# Nanobody against a Treponema VapC toxin: what each edit taught

The most distinctive feature of this site is a tryptophan on a target helix, a broad aromatic surface with two leucines right behind it in the sequence. Charged residues lie close by, so a binder here has to satisfy both greasy and charged neighbours. The target is a type II toxin-antitoxin system VapC family toxin from Treponema, and the sequence shown may be one domain of it. VapC toxins are typically ribonucleases held in check by a partner antitoxin.

The binder is a nanobody. Every structure and every outcome below is a structure prediction model's opinion of the interface; nothing was measured at the bench.

Target sequence: MNVLVDTNVIIDWLLVRPKNGKNAEKTMRYLMAKNAEGYVSSHSLTDLYFCIRKEFSKSERQKLLQFILSKFNVITEEKSDFETVLNEDDLDDLEDGLQMQCAKKANLDYIITENTKDFSTSFVQVLSTSDFLALIGE

Starting nanobody sequence: QVQLAESGGGLVQPGGSLRLSCSASGGNIIIRPMGWYRQAPGKQRELVASIYRGSSGTTNYADSVKGRFTISRDNVEKRVYLEMNNLKPEDTAVYYCNALLLVDQYWGQGTQVTVSS

Backbone model:
Amino acid sequence: MNVLVDTNVIIDWLLVRPKNGKNAEKTMRYLMAKNAEGYVSSHSLTDLYFCIRKEFSKSERQKLLQFILSKFNVITEEKSDFETVLNEDDLDDLEDGLQMQCAKKANLDYIITENTKDFSTSFVQVLSTSDFLALIGE
Amino acid sequence: QVQLAESGGGLVQPGGSLRLSCSASGGNIIIRPMGWYRQAPGKQRELVASIYRGSSGTTNYADSVKGRFTISRDNVEKRVYLEMNNLKPEDTAVYYCNALLLVDQYWGQGTQVTVSS
């Protein structure tokens, strides 16, 4: 099973956010144990680095990204991916569009995100962390 | 490798105050939430307070200590503190520091707090 993990799930895990942090923890542990293959897009790594800058030092953020690279596969965006996403007349969010395109081109099984509404047009099936945990019998 | 060291416990009279400190060591570590638990003789270990890195909801307290205890952290020095005011005999316990790193959870050896006349 091959799944793309949205940046917000990683942030929920790192910060143990009140709403979703528990499910993000279980999800991240399942993937880091290689019970399924976890994927991140390359732009998610740079987005993560920026988003956590107030909570984590430069040194900590570098070590975190190195850790994620050791546990997760990376999907690189190409020019053709941007062209595909930007040709959508109803594109609401470029970064969400790129996530969906990356999951599609890599033939991934699921996208894991709490923003299921923003991914409603995804060709690849979208699961919240609670849906994913139910799927794997957690 | 990763070690948590508590300090600041001791004997204090009812109504008194103590400040617990915990330091984390072990090289290049990333600590997510930190917290304090306590265990009184014959009782289960219970959460006292926890503190997260995020700005929006950074602290959580047991009902029995709200308004009396304050948790804080120093992410640069990798320390967590517990300011305990208006101490009561029922606060008597071994207090344990806890830290959740990227994967694993770590515990200190504990520090005794005794509230007695």

Numbering runs sequentially along each chain as shown, not by an antibody scheme.

## The starting interface

The tryptophan is W13 of the target. In the starting model, the binder's R32 (CDR1) lay against W13 and L14, hydrogen-bonded to the backbone of W13 and formed a salt bridge with the target's E25, although the target's R29, of like charge, was also near. Binder L102 (CDR3) covered W13 and F67. Its neighbour V103 sat on M32 and F67, and its backbone hydrogen-bonded to R29.

On the other side, binder I30 (CDR1) nestled among F56, E60, K63 and L64, with N28 against K63. Binder R53 (CDR2) paired with E60, hydrogen-bonded to the backbone of E55 and rested on E55 and F56. Binder P33 and Y52 both leaned on V16, in a target loop.

Each step below changed one residue of the best design so far, so each outcome belongs to that edit alone.

## Step 1: I29W

Engagement of the target by the I29W variant was predicted to wane. I29, in CDR1, had only grazed the target's E60. With tryptophan there, the model found no placement it trusted, so the new contacts can't be read. Tryptophan is much larger than isoleucine, and the loop may have had no room for it. The starting design was kept.

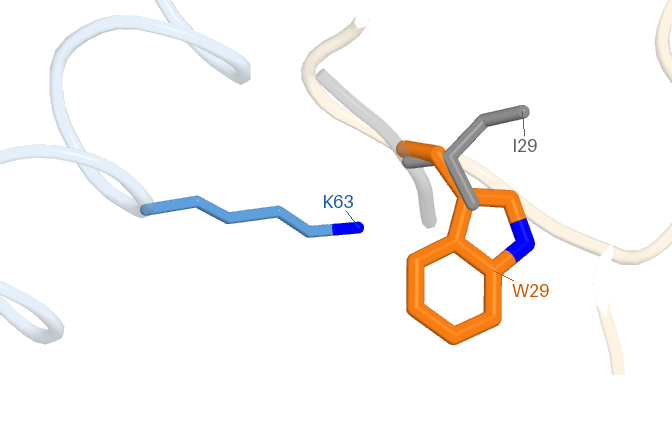
Close-up of I29W, with the old side chain in gray, the new one in orange and the target's K63 in blue. In every panel, a dashed line is a polar contact in that particular model; only those that persist from model to model count as bonds in the text.

## Step 2: Y52R

Versus the best design so far, the Y52R variant was probably the stronger binder. Y52, in CDR2, had rested on the target's V16. R52 kept that contact, added P18, and made a hydrogen bond to the backbone of V16. A likely reason is that arginine's long, polar side chain could hydrogen-bond to the loop while still covering it. The edit was carried forward.

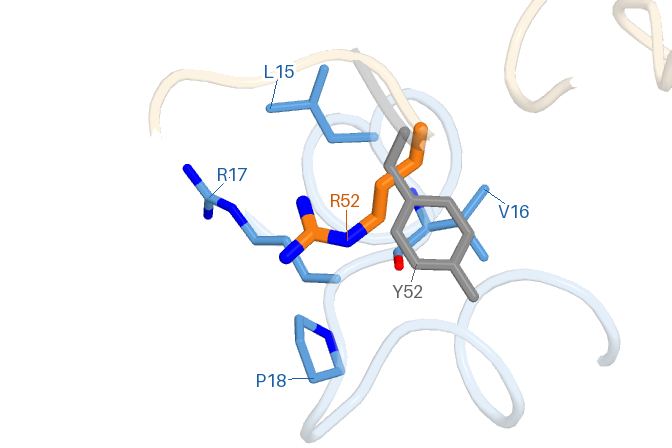
Close-up of Y52R with the target's L15, V16, R17 and P18.

## Step 3: T58N

Due to T58N, the interaction was predicted to be reinforced. Position 58, in CDR2, had no lasting contact with the target as threonine and gained none as asparagine. The contacts therefore leave the improvement unexplained. Both residues are polar, so the change in character was modest. N58 joined R52 in the best design so far.

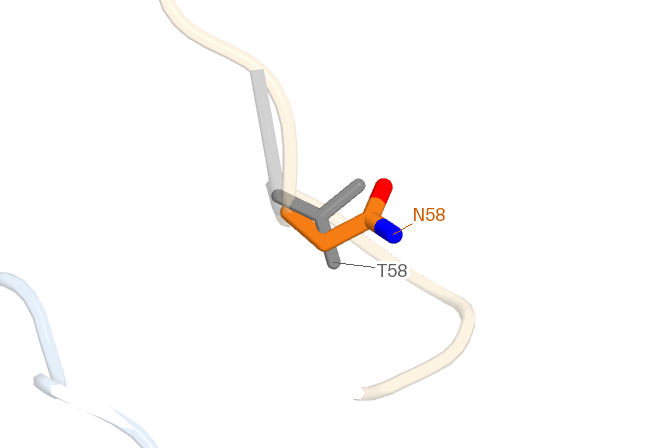
Close-up of T58N, where no target residue is close enough to be drawn.

## Step 4: S56P

Engagement of the target by the S56P variant was expected to persist more or less unchanged. S56, also in CDR2, made no stable contact with the target, and neither did P56. With nothing at the interface to lose, a neutral result is unsurprising. The best design so far kept its serine.

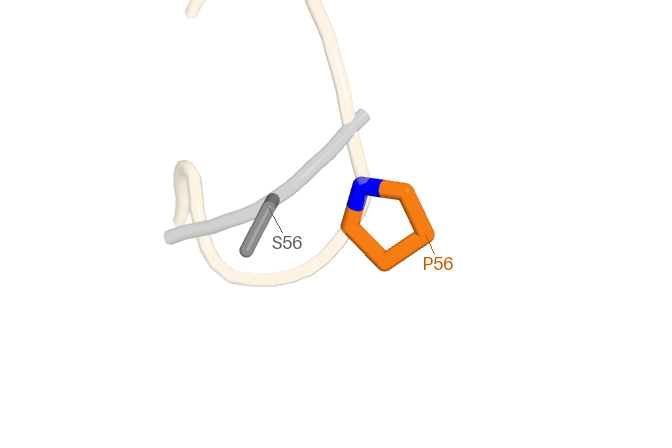
Close-up of S56P, where no target residue is close enough to be drawn.

## Step 5: L101G

Versus the best design so far, the L101G variant was probably a far weaker binder. L101 sits in CDR3, just before L102, and had no steady contact of its own. After the edit, the model could no longer place the nanobody with confidence. Glycine has no side chain, so L101 may have been supporting the loop from within rather than touching the target. The leucine stayed.

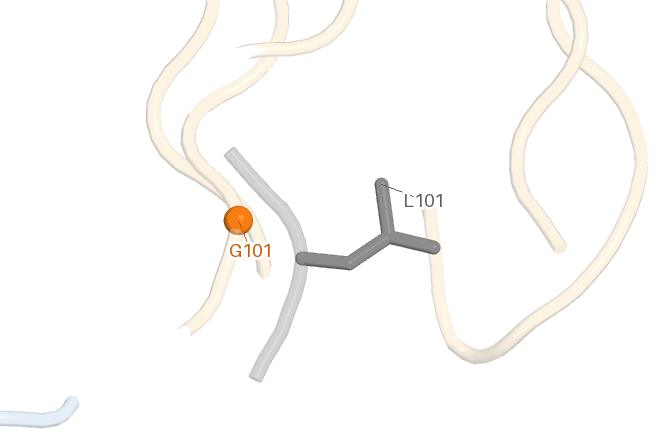
Close-up of L101G, with the variant laid onto the earlier design's pose and no target residue close enough to be drawn.

## Step 6: Q105G

Due to Q105G, the interaction was predicted to be severely undermined. Q105, near the end of CDR3, likewise had no lasting contact with the target. Its replacement by glycine again left the model without a dependable binding arrangement. The lost side chain may have helped hold the loop in shape, though the contacts can't show this. The glutamine was retained.

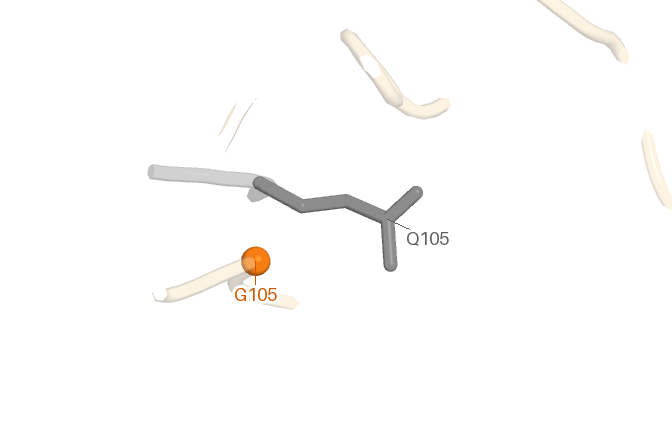
Close-up of Q105G, with the variant laid onto the earlier design's pose and no target residue close enough to be drawn.

## Step 7: R53M

Engagement of the target by the R53M variant was predicted to wane drastically. R53, in CDR2, had paired with the target's E60, hydrogen-bonded to the backbone of E55 and rested on E55 and F56. M53 held none of these contacts.

The surroundings shifted as well. Binder R52 left V16 and P18 for L15, and N28 came away from K63. Binder S55 gained a hydrogen bond to the backbone of K54, and S56 gained one to E55, but these did not make up for the losses in the prediction. Methionine carries no charge to answer E60, which probably mattered. R53 stayed.

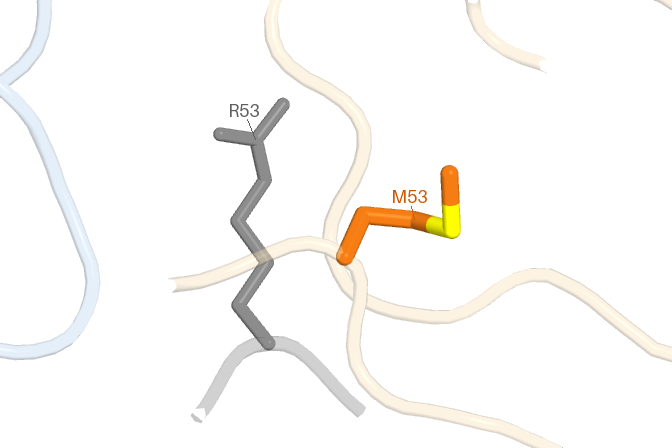
Close-up of R53M, with the old binder laid onto the new pose and no target residue close enough to be drawn.

## Step 8: R53N

Versus the best design so far, the R53N variant was probably much the weaker binder. This edit at the same position was more revealing, because N53 kept the hydrogen bond to the backbone of E55 and the contacts with E55 and F56. What disappeared was the salt bridge with E60. Asparagine is polar but uncharged, so the loss of the positive charge is the likeliest reason, and it fits the methionine result too. The arginine was kept again.

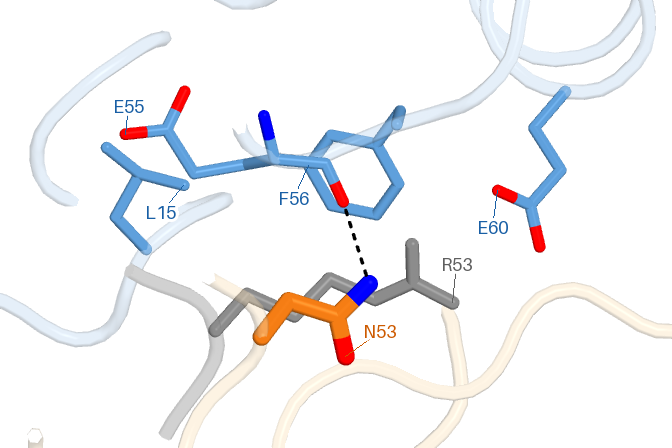
Close-up of R53N with the target's L15, E55, F56 and E60.

## Step 9: I30L

Due to I30L, the interaction was predicted to be undermined. I30, in CDR1, had filled a space bordered by the target's F56, E60, K63 and L64. L30 still met F56, E60 and L64 but lost K63, and binder L102 lost its contact with L64. A new salt bridge between the binder's K78 and E60 did not offset this in the prediction.

The two side chains are equally greasy and the same size, differing only in where they branch, so shape may be what counted. Isoleucine remained.

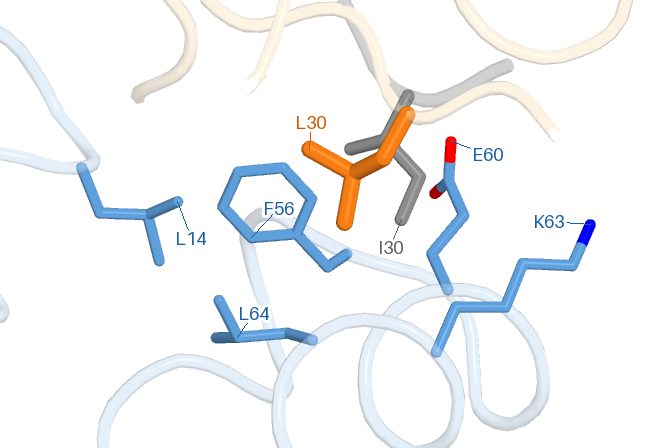
Close-up of I30L with the target's L14, F56, E60, K63 and L64.

## Step 10: L102V

Engagement of the target by the L102V variant was predicted to wane. By this stage, L102 in CDR3 covered W13, L64 and F67. V102 still reached W13 and F67 but not L64. Valine is the smaller side chain, which plausibly left part of this greasy patch uncovered. The leucine was kept.

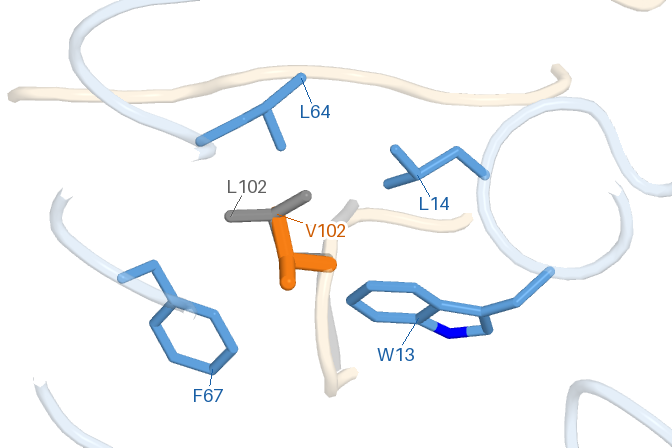
Close-up of L102V with the target's W13, L14, L64 and F67.

## Step 11: P33A

Versus the best design so far, the P33A variant was probably the stronger binder. P33, in CDR1, had lain against V16, whereas A33 only brushed it. The contact shrank while the prediction improved, so the contacts don't explain the gain. Perhaps the smaller side chain eased the fit beside V16. A33 was carried forward with R52 and N58.

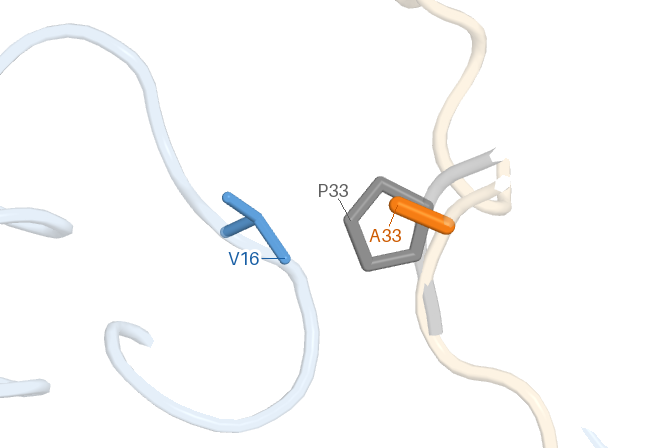
Close-up of P33A with the target's V16.

## Step 12: V103L

Due to V103L, the interaction was predicted to be essentially undisturbed. V103, in CDR3, touched the target's M32 and F67, and its backbone hydrogen-bonded to R29. L103 preserved all of this. A backbone hydrogen bond doesn't depend directly on the side chain, and both residues are greasy, so the tie makes sense. Valine stayed in the best design so far.

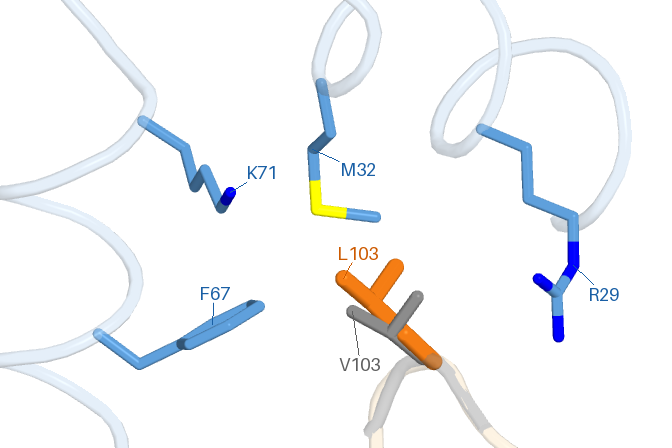
Close-up of V103L with the target's R29, M32, F67 and K71.

## Step 13: R32Y

Engagement of the target by the R32Y variant was predicted to collapse. R32, in CDR1, held the backbone of W13, covered W13 and L14, and paired with E25. With tyrosine in its place, the model offered no reliable arrangement to inspect. Tyrosine is aromatic and can hydrogen-bond, but it has no positive charge for E25, a probable reason for the drop. The arginine remained.

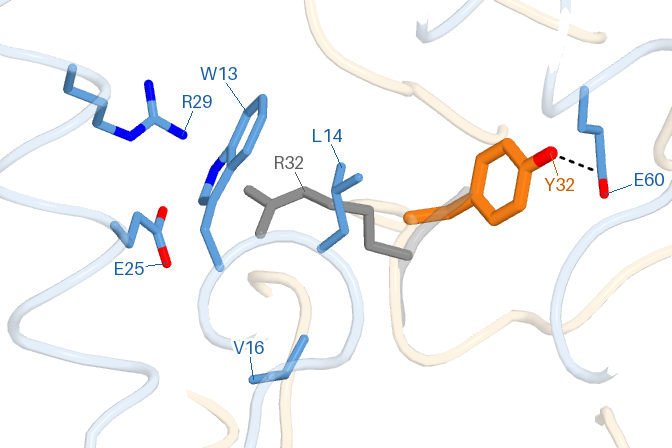
Close-up of R32Y with the target's W13, L14, V16, E25, R29 and E60.

## Step 14: R32P

Versus the best design so far, the R32P variant was probably a far weaker binder. P32 only skimmed L14 and V16, and every R32 contact with W13 and E25 was gone. Binder N28 also lost a hydrogen bond to K63.

There were partial gains: A33 settled against V16, and the backbone of L102 hydrogen-bonded to W13. They did not rescue the prediction. Proline is small and uncharged, so it could not replace the salt bridge. R32 was kept.

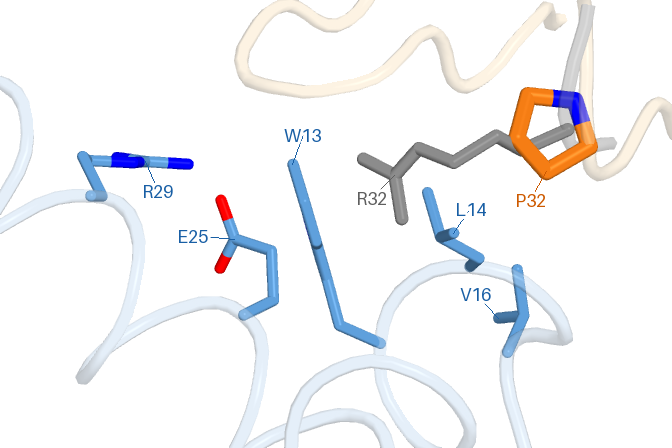
Close-up of R32P with the target's W13, L14, V16, E25 and R29.

## Step 15: N28S

Due to N28S, the interaction was expected to be left about as it was. N28, in CDR1, hydrogen-bonded to the target's K63 and lay against it. S28 did both as well. Serine is smaller but also polar, which was apparently enough here. The best design so far kept its asparagine.

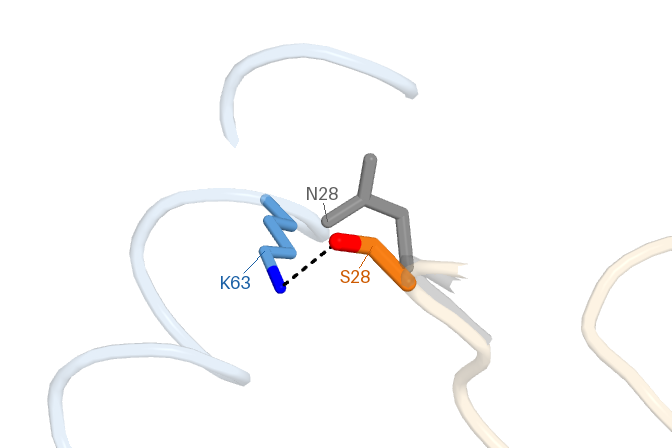
Close-up of N28S with the target's K63.

## Step 16: L100R

Engagement of the target by the L100R variant was predicted to wane. L100, in CDR3, had lightly touched V16, E25 and R29. R100 still grazed V16 and E25 but no longer R29. Binder R32 moved against V16 and away from R29.

One reading is that a second positive charge was poorly suited to a spot already shared by the binder's R32 and the target's R29, despite E25 nearby. Leucine stayed.

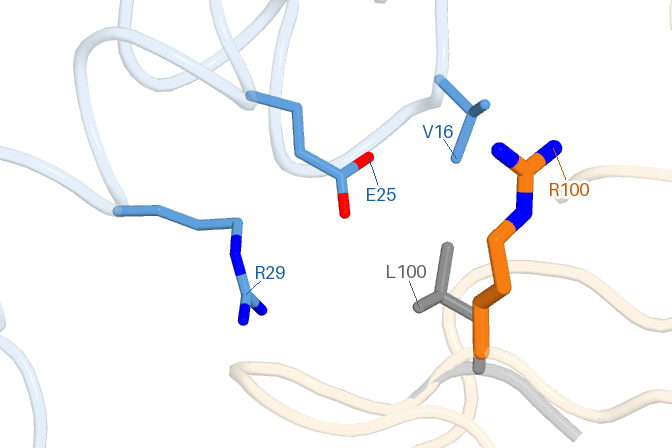
Close-up of L100R with the target's V16, E25 and R29.

## Step 17: R32F

Versus the best design so far, the R32F variant was probably much the weaker binder. Phenylalanine is aromatic like W13, but it cannot form the salt bridge with E25 or the side-chain hydrogen bond to the backbone of W13 that R32 provided. The model again gave no trustworthy placement. Tyrosine, proline and phenylalanine all lack the positive charge, and all three fell a long way. R32 was retained.

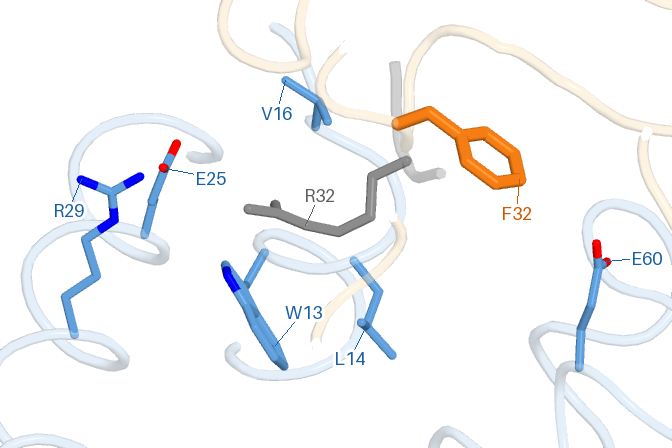
Close-up of R32F with the target's W13, L14, V16, E25, R29 and E60.

## The best design overall

The best design overall was the one reached at P33A, carrying Y52R, T58N and P33A. It was predicted to be a far better binder than the starting design, with moderate confidence in its modelled interface. In the final model, R52 hydrogen-bonded to the backbone of L15 and still covered V16 and P18.

Final nanobody sequence: QVQLAESGGGLVQPGGSLRLSCSASGGNIIIRAMGWYRQAPGKQRELVASIRRGSSGNTNYADSVKGRFTISRDNVEKRVYLEMNNLKPEDTAVYYCNALLLVDQYWGQGTQVTVSS

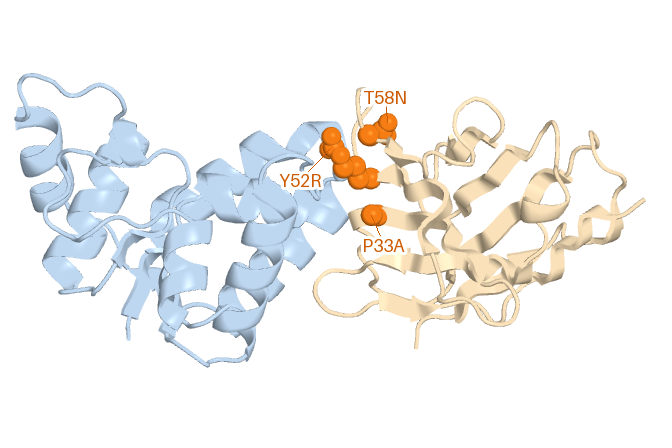
The whole final complex, with the target in pale blue, the binder in pale orange and the side chains that differ from the start as orange spheres.

## What this target wants from a binder

The predictions favored two arginines as anchors. Position 32 wanted a positive charge for E25 and a side chain that could also hold the backbone of W13; tyrosine, phenylalanine and proline all failed badly there. Position 53 wanted a positive charge for E60; asparagine kept the other contacts and still fell far behind. A third arginine, at 52, was favored over tyrosine beside the V16 to P18 loop. Arginine was not welcome everywhere, though: at 100, leucine was preferred.

Between the anchors, the predictions favored well-fitted greasy side chains. Isoleucine beat leucine at 30, against F56, K63 and L64, and leucine beat valine at 102, over W13, L64 and F67. Position 103 accepted valine or leucine, and position 28 accepted asparagine or serine, both polar partners for K63.

Away from direct contact, the advice is more tentative. Alanine at 33 and asparagine at 58 were favored for reasons the contacts don't reveal, while 56 tolerated proline. The predictions spoke against tryptophan at 29 and against glycine at 101 or 105, a reminder that a residue can matter without touching the target.